# Shaping a nanobody against HPr

Our target is the bacterial phosphocarrier protein HPr: MGRTKSSELEIVNPLGLHARAAAKLVGLANKYESEVWIGKDGQEVNGKSILGVLMLACGQGSRISLRVEGKDADKAHGALADLVGAGFGEI

Our starting nanobody is: QVKLQQSGGGLVQPGGSLRLSCAASESISGFLLMGWYRQAPGNQRELVATITSDGTTNYADSVKGRFTISRDNAKNTVYLQMNNLEPGDTAVYYCNLRLKENDDSRRIYWGQGTQVTVSS

Folding the sequences together gives this model.
């Protein structure tokens, strides 16, 4: 039985979702079976794809949506939200 | 540019039913995913239900067994049937549709929102 969880988050680190932060997010997302989708400005990108995540061009202060669907959605959402809230370790 | 027009909603007593509609200005058969979200005052917008182009549905735990999402391709419309409504279901309900842009991205279209109020 699949679960779905969605929330809105703010990018808090000065450099935003640049290559290093994006790599951390994509690496964490790939540890979970659930689909991970990250949205901004009417677009949603695959959170397990580095090219997808980089296309969002999220800077500090950007508001994003995080949508996670699958059996481990609660754990995946929690981990990813924590990573974003911690500024990808850059704050 | 795809436009979504929502209808339905309103005031209902606990235990009552409502049916929300979301009509698209273009064919919905080409969209990957259609859904309903809701937002109560002071809360983030939360996902309620989704339906894929092939008819697969998913529901938030809080509405399973009470809400049913459906689609009518001939009318380009997505529905949310809400039964056994509770005060906690009070929110503005938004439909959306997702169009695939490529394997890693989707474009999202949102309806204007409709108020559902459950109160005795």
């Amino acid at each position: 039985m699949g679960r779905t969880k969605s929330s809105e988050l703010e990018i808090v680190n000065p450099l935003g979702l640049h290559a290093r932060a994006a790599a951390k997010l994509v690496g964490l997302a790939n540890k979970y079976e659930s689909e991970v989708w990250i949205g901004k400005d009417g677009q949603e990108v695959n959170g397990k794809s580095i090219l997808g995540v980089l296309m969002l061009a999220c800077g500090q202060g950007s508001r994003i949506s995080l949508r996670v669907e699958g059996k481990d959605a609660d754990k995946a959402h929690g981990a990813l939200a924590d990573l974003v809230g911690a500024g990808f370790g850059e704050i | 540019q795809v436009k979504l027009q929502q209808s339905g909603g309103g005031l209902v007593q606990p235990g009552g039913s409502l049916r929300l509609s979301c009509a698209a200005s273009e064919s919905i058969s080409g969209f990957l995913l259609m859904g309903w979200y809701r937002q109560a005052p002071g809360n983030q917008r939360e996902l309620v239900a989704t339906i894929t182009s092939d008819g697969t549905t998913n529901y938030a735990d809080s509405v399973k067994g009470r809400f049913t999402i459906s689609r009518d391709n001939a009318k380009n419309t997505v529905y949310l049937q809400m039964n056994n409504l509770e005060p906690g279901d009070t929110a503005v309900y938004y439909c959306n549709l997702r169009l695939k842009e490529n394997d890693d991205s989707r474009r999202i279209y949102w309806g204007q929102g409709t108020q559902v109020t459950v109160s005795s």

The site is a face of HPr's sheet, including Trp37, Gln43 to Asn46, Arg67 and Glu69, together with the neighbouring Gly42 and the chain's N-terminal stretch. The nanobody's CDR3 runs along target residues 42 to 46, making backbone hydrogen bonds, while its framework meets that N-terminal stretch. Numbering is sequential along each chain, without an antibody scheme.

All structures and binding effects here are computed, and only experiments could confirm them. We compare each variant with the working design, the best so far. Substitutions are always in the nanobody.

## 1. D104N and S105T

With D104N and S105T in CDR3, predicted affinity is essentially unchanged. Asn104 keeps the aspartate's hydrogen bonds to target Asn46 but loses touch with target Ser49. Thr105, like the serine, only grazes HPr. The charge at 104 seems dispensable here, and we keep the starting design.

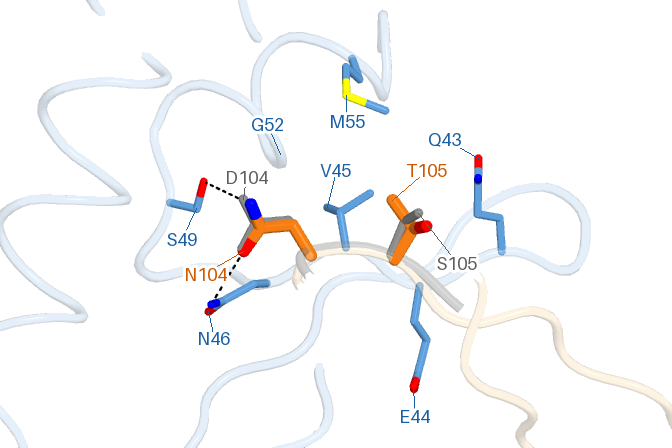
D104N and S105T near target Gln43, Asn46 and Ser49, with old side chains gray, new ones orange and target residues blue. In every panel, a dashed line is a polar contact in that particular model; the text follows the consensus of the predictions, so the two can differ.

## 2. L33D and I108L

Together, L33D and I108L are predicted to strengthen binding greatly. In CDR1, Leu33 hardly reached target Arg67, whereas Asp33 forms a salt bridge with it. The nanobody's Tyr37 now hydrogen-bonds to that arginine too, and its Arg98 gains a salt bridge to target Glu69.

In CDR3, Leu108 keeps isoleucine's backbone bond to target Gly42 and its packing against Gly42 to Glu44. The new charge pairing is the likelier explanation, though neither substitution is tested alone. This becomes the working design.

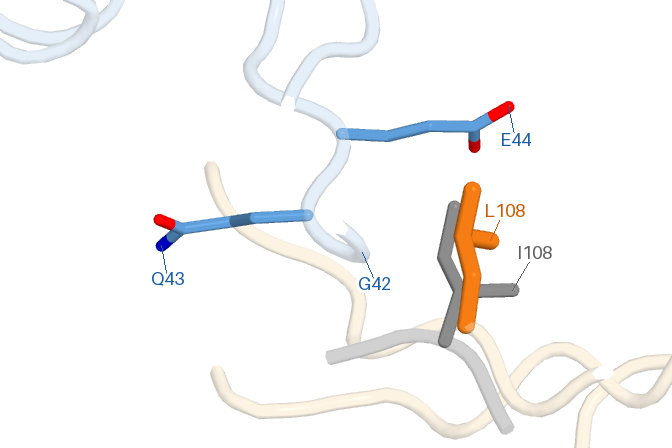
I108L beside target Gly42, Gln43 and Glu44.

## 3. D33L and L108A

Predicted affinity falls sharply with D33L and L108A. No reliable complex emerges, so we can only reason from what is removed: the charge that paired with target Arg67, and most of the side chain resting on target Gly42 to Glu44. Either loss could matter.

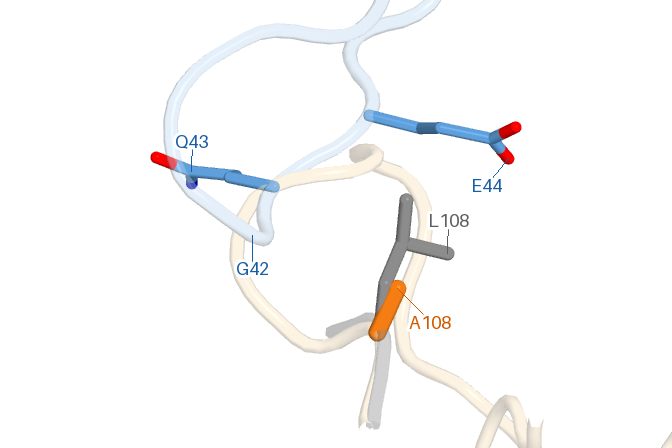
L108A, overlaid on the earlier pose, with target Gly42, Gln43 and Glu44.

## 4. R98H and L108S

The variant carrying R98H and L108S ranks far worse, and its placement is uncertain. Arg98, in CDR3, bridged target Glu44 and Glu69. Histidine is shorter and usually neutral, so it probably cannot do the same. Serine, meanwhile, offers little of leucine's packing surface.

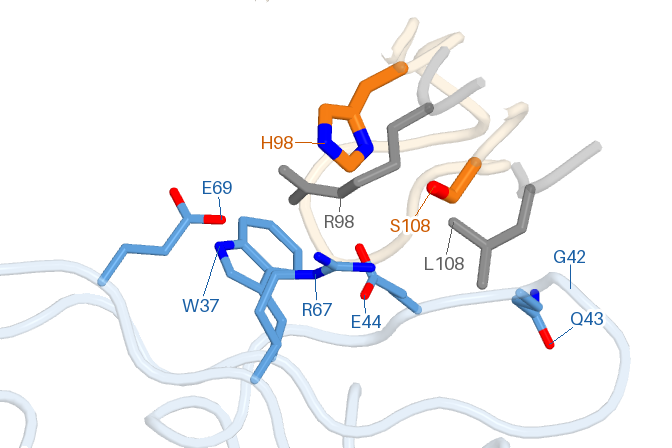
R98H and L108S with target Gly42, Glu44, Arg67 and Glu69.

## 5. D104N and R107G

Pairing D104N with R107G is predicted to weaken binding severely, leaving no dependable pose. We have seen Asn104 tolerated, so suspicion falls on the glycine. Yet Arg107 only brushed HPr, and its contacts don't explain the result. Perhaps glycine makes this stretch of CDR3 too flexible.

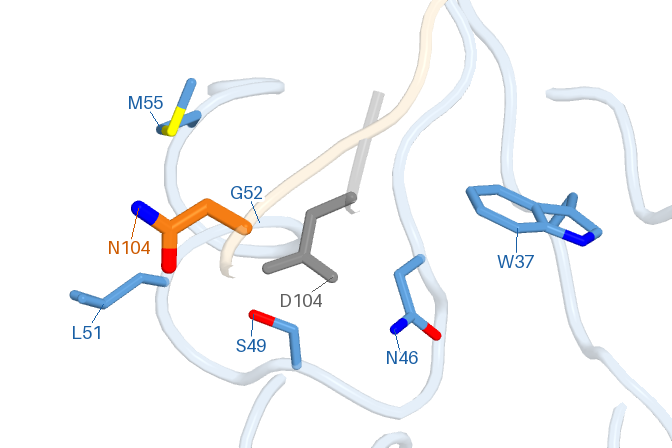
D104N near target Asn46 and Ser49.

## 6. S105I and L108S

S105I with L108S ranks far worse, without a trustworthy pose. Isoleucine lacks the hydroxyl of Ser105, which hydrogen-bonded to target Gln43 in the working design. Serine at 108 again strips away packing surface, and we cannot separate the two effects.

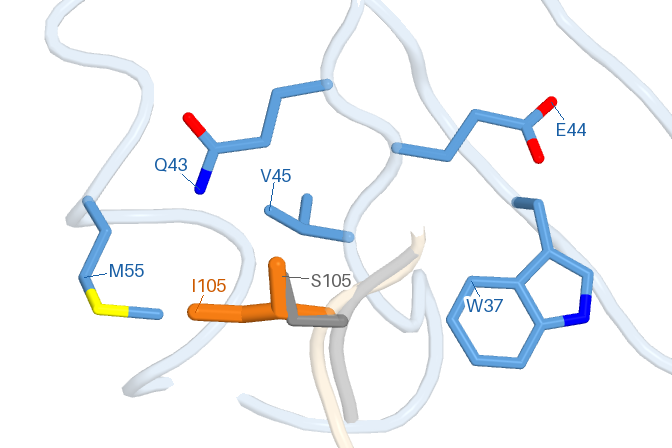
S105I beside target Trp37, Gln43 and Met55.

## 7. R98D and S105N

With R98D and S105N, predicted affinity drops steeply, and the complex is poorly defined. Aspartate puts a negative charge where Arg98 paired with target Glu44 and Glu69, plausibly turning attraction into repulsion. Asn105 could in principle still bond to target Gln43, making it the lesser suspect.

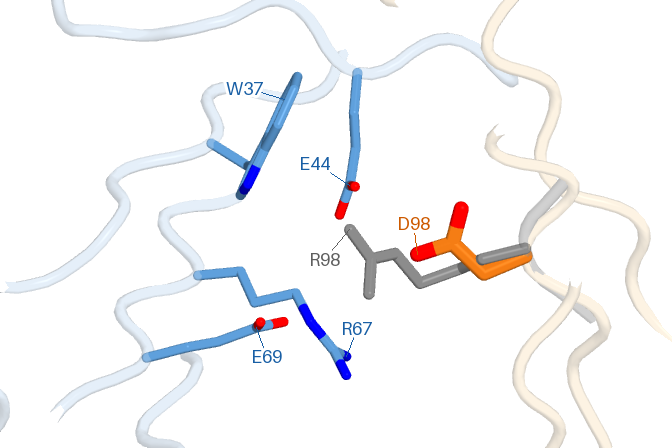
R98D, overlaid on the earlier pose, among target Glu44, Arg67 and Glu69.

## 8. R106S and L108A

R106S and L108A are predicted to weaken binding greatly, and no convincing pose is found. Arg106 lay against target Trp37 and Glu44, with a backbone bond to the latter. Smaller residues can still make backbone bonds, so lost side-chain packing at 106, 108 or both is a reasonable explanation.

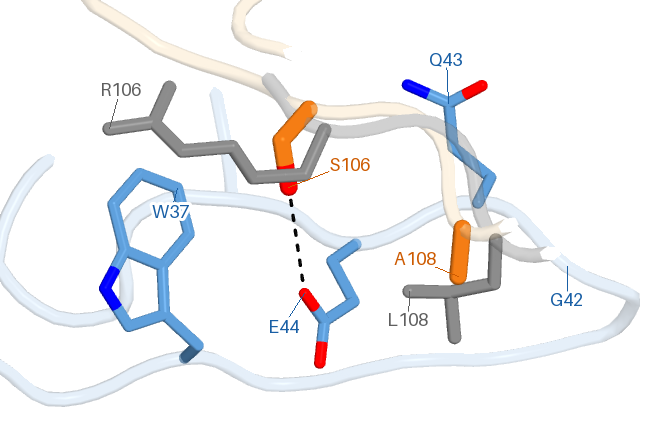
R106S and L108A against target Trp37 and Gly42 to Glu44.

## 9. R98K and S105Q

The combination of R98K and S105Q ranks worse. Lysine keeps the positive charge but makes neither of arginine's salt bridges, and the nanobody's Asp33 and Tyr37 both release target Arg67. Gln105 retains the bond to target Gln43 and adds packing on target Met55.

Charge alone seems insufficient at 98. Arginine's longer reach and broad guanidinium group may help organize the surrounding network.

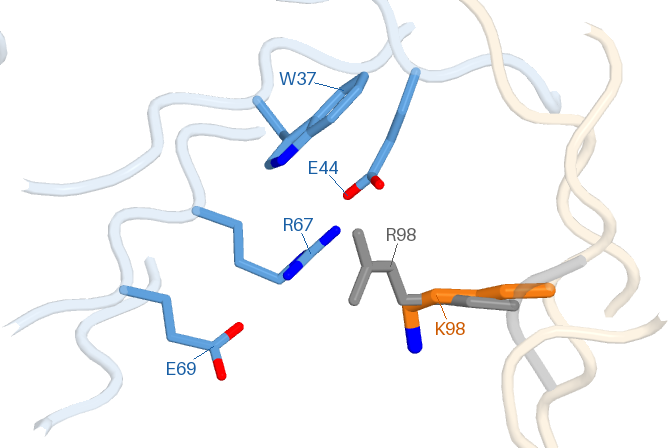
R98K with target Trp37, Glu44, Arg67 and Glu69.

## 10. T56D and N58L

In CDR2, T56D and N58L make predicted affinity fall sharply, with no reliable pose. Thr56 rested against target Met1, while Asn58 only skimmed target Gly2 to Thr4. A carboxylate may be a poor neighbour for methionine, but these sparse contacts don't account for so large a drop.

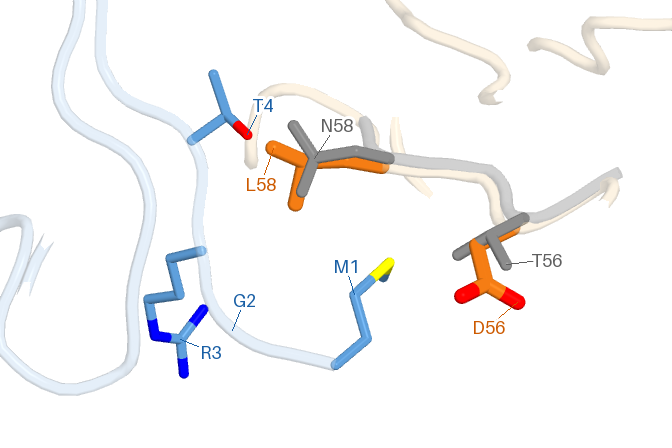
T56D and N58L, overlaid on the earlier pose, beside target Met1 to Thr4.

## 11. Y59A and S105T

Y59A with S105T is predicted to strengthen binding. Neither tyrosine nor alanine at 59, in CDR2, holds a steady contact with HPr. Thr105 gives up serine's bond to target Gln43, while the nanobody's Asp104 regains one to target Ser49. The contacts offer no clear reason for the gain. Both substitutions enter the working design.

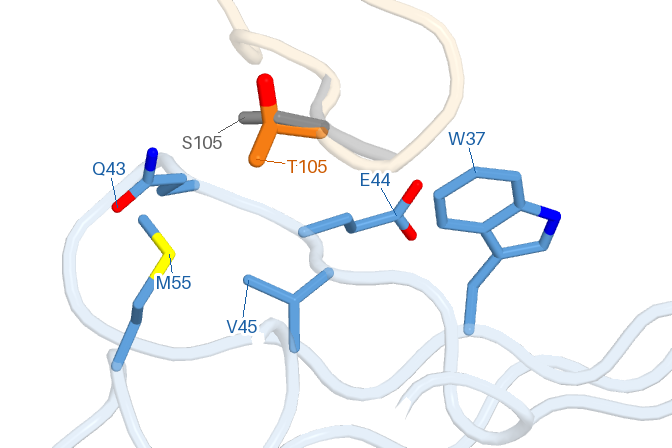
S105T near target Trp37, Gln43 and Met55.

## 12. R98Y and R107N

Introducing R98Y and R107N gives a variant that ranks far worse and cannot be placed with confidence. Tyrosine has no positive charge to offer target Glu44. Asparagine may also be too short to replace Arg107, which in the current working design hydrogen-bonds to the backbone of target Gly42.

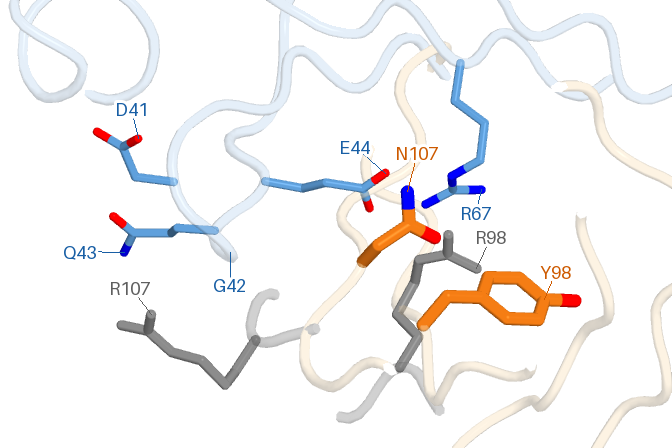
R98Y and R107N, overlaid on the earlier pose, with target Gly42, Glu44 and Arg67.

## 13. N58K and T105R

Predicted affinity falls with N58K and T105R. Both old residues barely reached HPr. Now Lys58 forms a salt bridge with target Glu69, and Arg105 bonds to target Gln43 and lies against target Met55. Added contacts are evidently no guarantee of improvement. The cost of ordering and desolvating long, charged side chains might outweigh them.

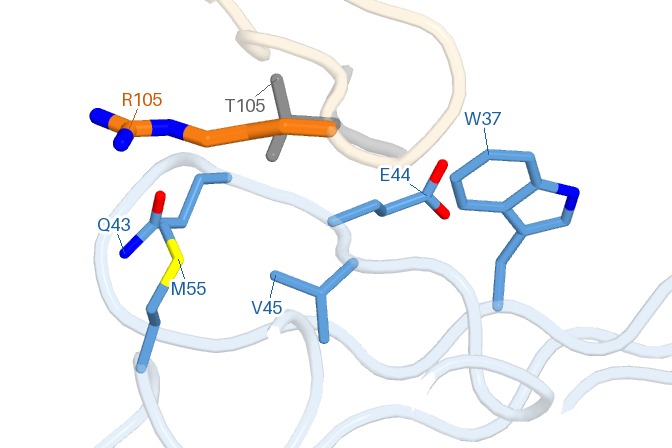
T105R beside target Gln43 and Met55.

## 14. N58E and D104N

With N58E and D104N, predicted affinity rises. Glu58 reaches farther than asparagine, packing against target Met1 and hydrogen-bonding to target Thr4. Framework Arg45 also gains a salt bridge to target Glu8. Asn104 keeps its hold on target Asn46 but drops the bond to Ser49.

Since D104N was part of a neutral pair earlier, Glu58 is the more plausible contributor, though that remains an inference. We carry both forward.

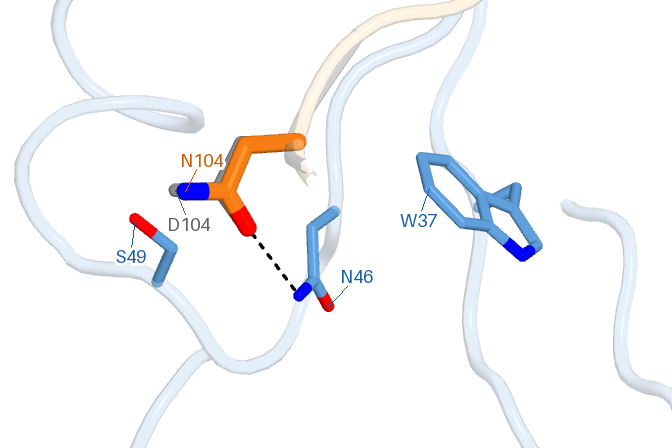
D104N with target Trp37, Asn46 and Ser49.

## 15. R98F and L108A

R98F plus L108A is predicted to weaken binding substantially, and the pose becomes unreliable. Phenylalanine offers bulk but cannot form salt bridges with target Glu44 and Glu69. Alanine again trims the side chain covering target Gly42 to Glu44, so both may contribute.

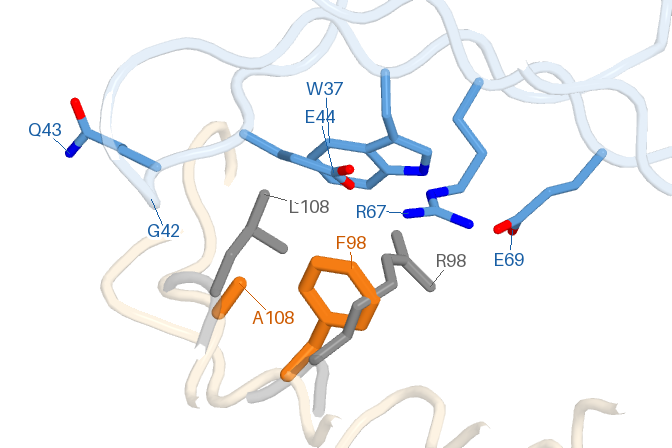
R98F and L108A near target Gly42, Glu44, Arg67 and Glu69.

## 16. D33V and L108G

The D33V and L108G variant ranks far worse, with no settled pose. Valine removes an awkward closeness between Asp33 and the like-charged target Glu69, but also the salt bridge to target Arg67. Glycine deletes the side chain at 108 altogether and may loosen the backbone that bonds to target Gly42.

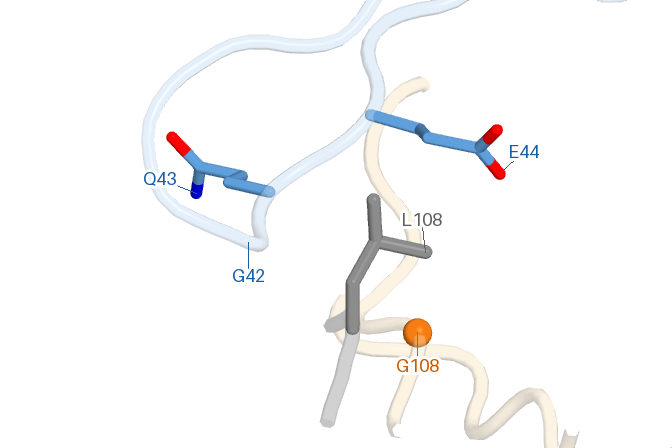
L108G beside target Gly42, Gln43 and Glu44.

## 17. D33N and E58Y

Predicted affinity drops a long way with D33N and E58Y. Asn33 resembles aspartate in shape, yet makes no lasting contact. The nanobody's Tyr37 loses target Arg67, and its Arg98 loses target Glu69. Tyr58 packs against target Thr4 and bonds to its backbone, but leaves Met1.

The network that appeared with Asp33 has come apart while Leu108 remains, suggesting that the negative charge matters, although Tyr58 may share responsibility.

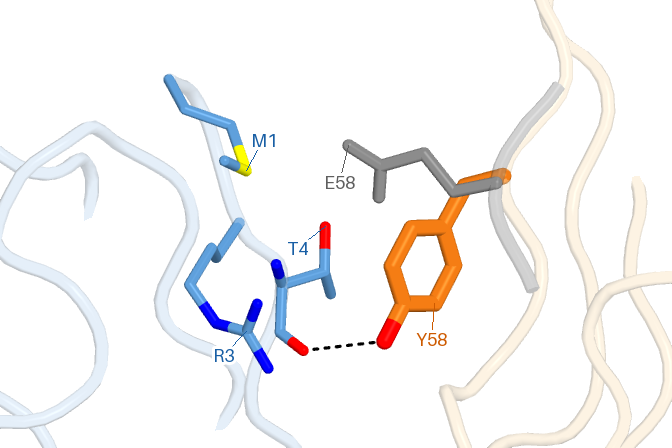
E58Y near target Met1, Arg3 and Thr4.

## 18. T50N and R98L

T50N and R98L together rank far worse. Position 50, in CDR2, goes from glancing contact to no steady contact, and Leu98 scarcely reaches the target glutamates that arginine bridged. The nanobody's Asp33 and Arg45 lose their salt bridges too. Its Arg106 picks up target Glu44, apparently without making up the difference.

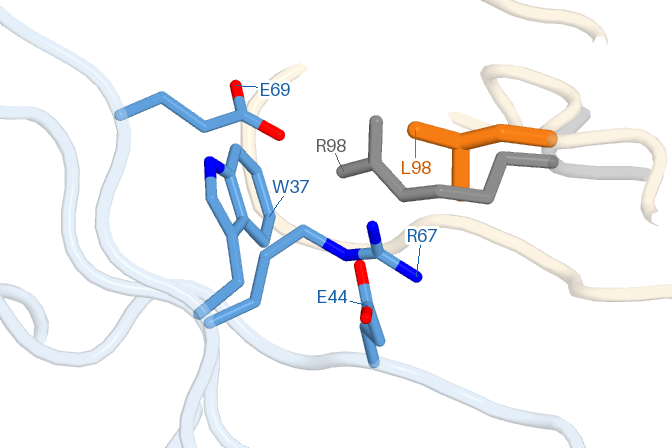
R98L among target Trp37, Glu44, Arg67 and Glu69.

## 19. R98M and L108A

Combining R98M with L108A is predicted to weaken binding greatly. Met98 packs against target Glu44 but cannot form salt bridges, and the nanobody's Arg106 again pairs with that glutamate instead. Ala108 keeps the backbone bond to target Gly42 while losing leucine's packing. This suggests that backbone pairing and a long, neutral residue at 98 are not enough.

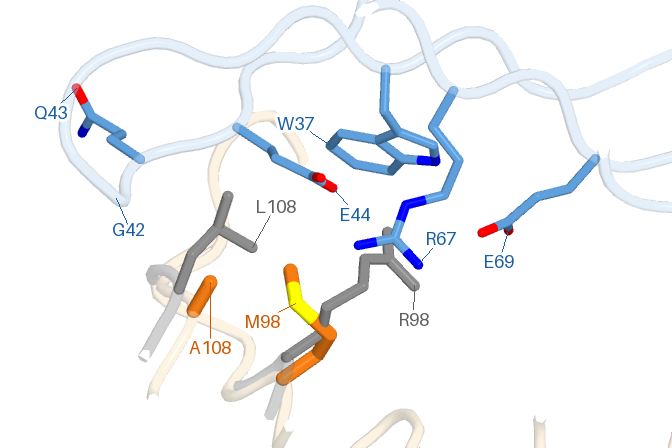
R98M and L108A with target Gly42, Glu44, Arg67 and Glu69.

## What HPr asks of a binder

The best design overall is variant 14, carrying L33D, N58E, Y59A, D104N, S105T and I108L. It ranks far better than the start, and its interface is confidently predicted.

Its sequence is: QVKLQQSGGGLVQPGGSLRLSCAASESISGFLDMGWYRQAPGNQRELVATITSDGTTEAADSVKGRFTISRDNAKNTVYLQMNNLEPGDTAVYYCNLRLKENDNTRRLYWGQGTQVTVSS

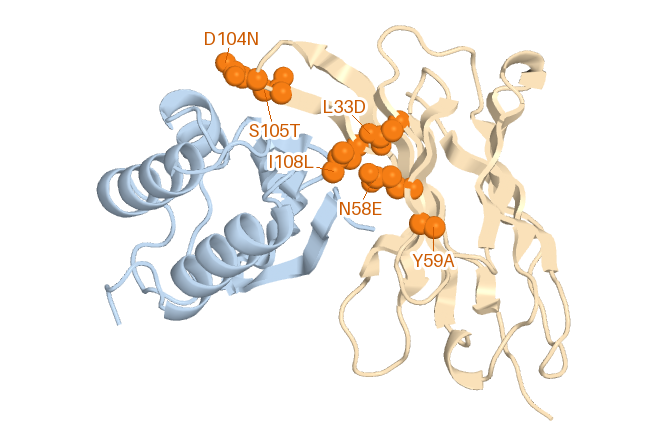
The final complex, with HPr pale blue, the nanobody pale orange and side chains that differ from the start as orange spheres.

The predictions favor a matched set of charges. The nanobody's Asp33 and Tyr37 hold target Arg67, while its Arg98 spans target Glu44 and Glu69. Every variant replacing Asp33 or Arg98 ranks lower, even with asparagine or lysine, although each carries a second substitution.

Along target residues 42 to 46, they favor backbone pairing supported by side chains: leucine or isoleucine at nanobody position 108, arginine at 106 against target Trp37, and asparagine or aspartate at 104 for target Asn46. Small serine or threonine suits 105.

At HPr's N-terminal end, the favored design uses Glu58 to reach target Met1 and Thr4, with a backbone bond from Ala59 to that methionine. Framework Leu47 supplies packing, and framework Gln44 and Arg45 engage target Glu8.

The predictions argue against shrinking nanobody residue 108, giving up the charges at 33 and 98, and, more tentatively, replacing Arg107 or adding long side chains just to gain contacts.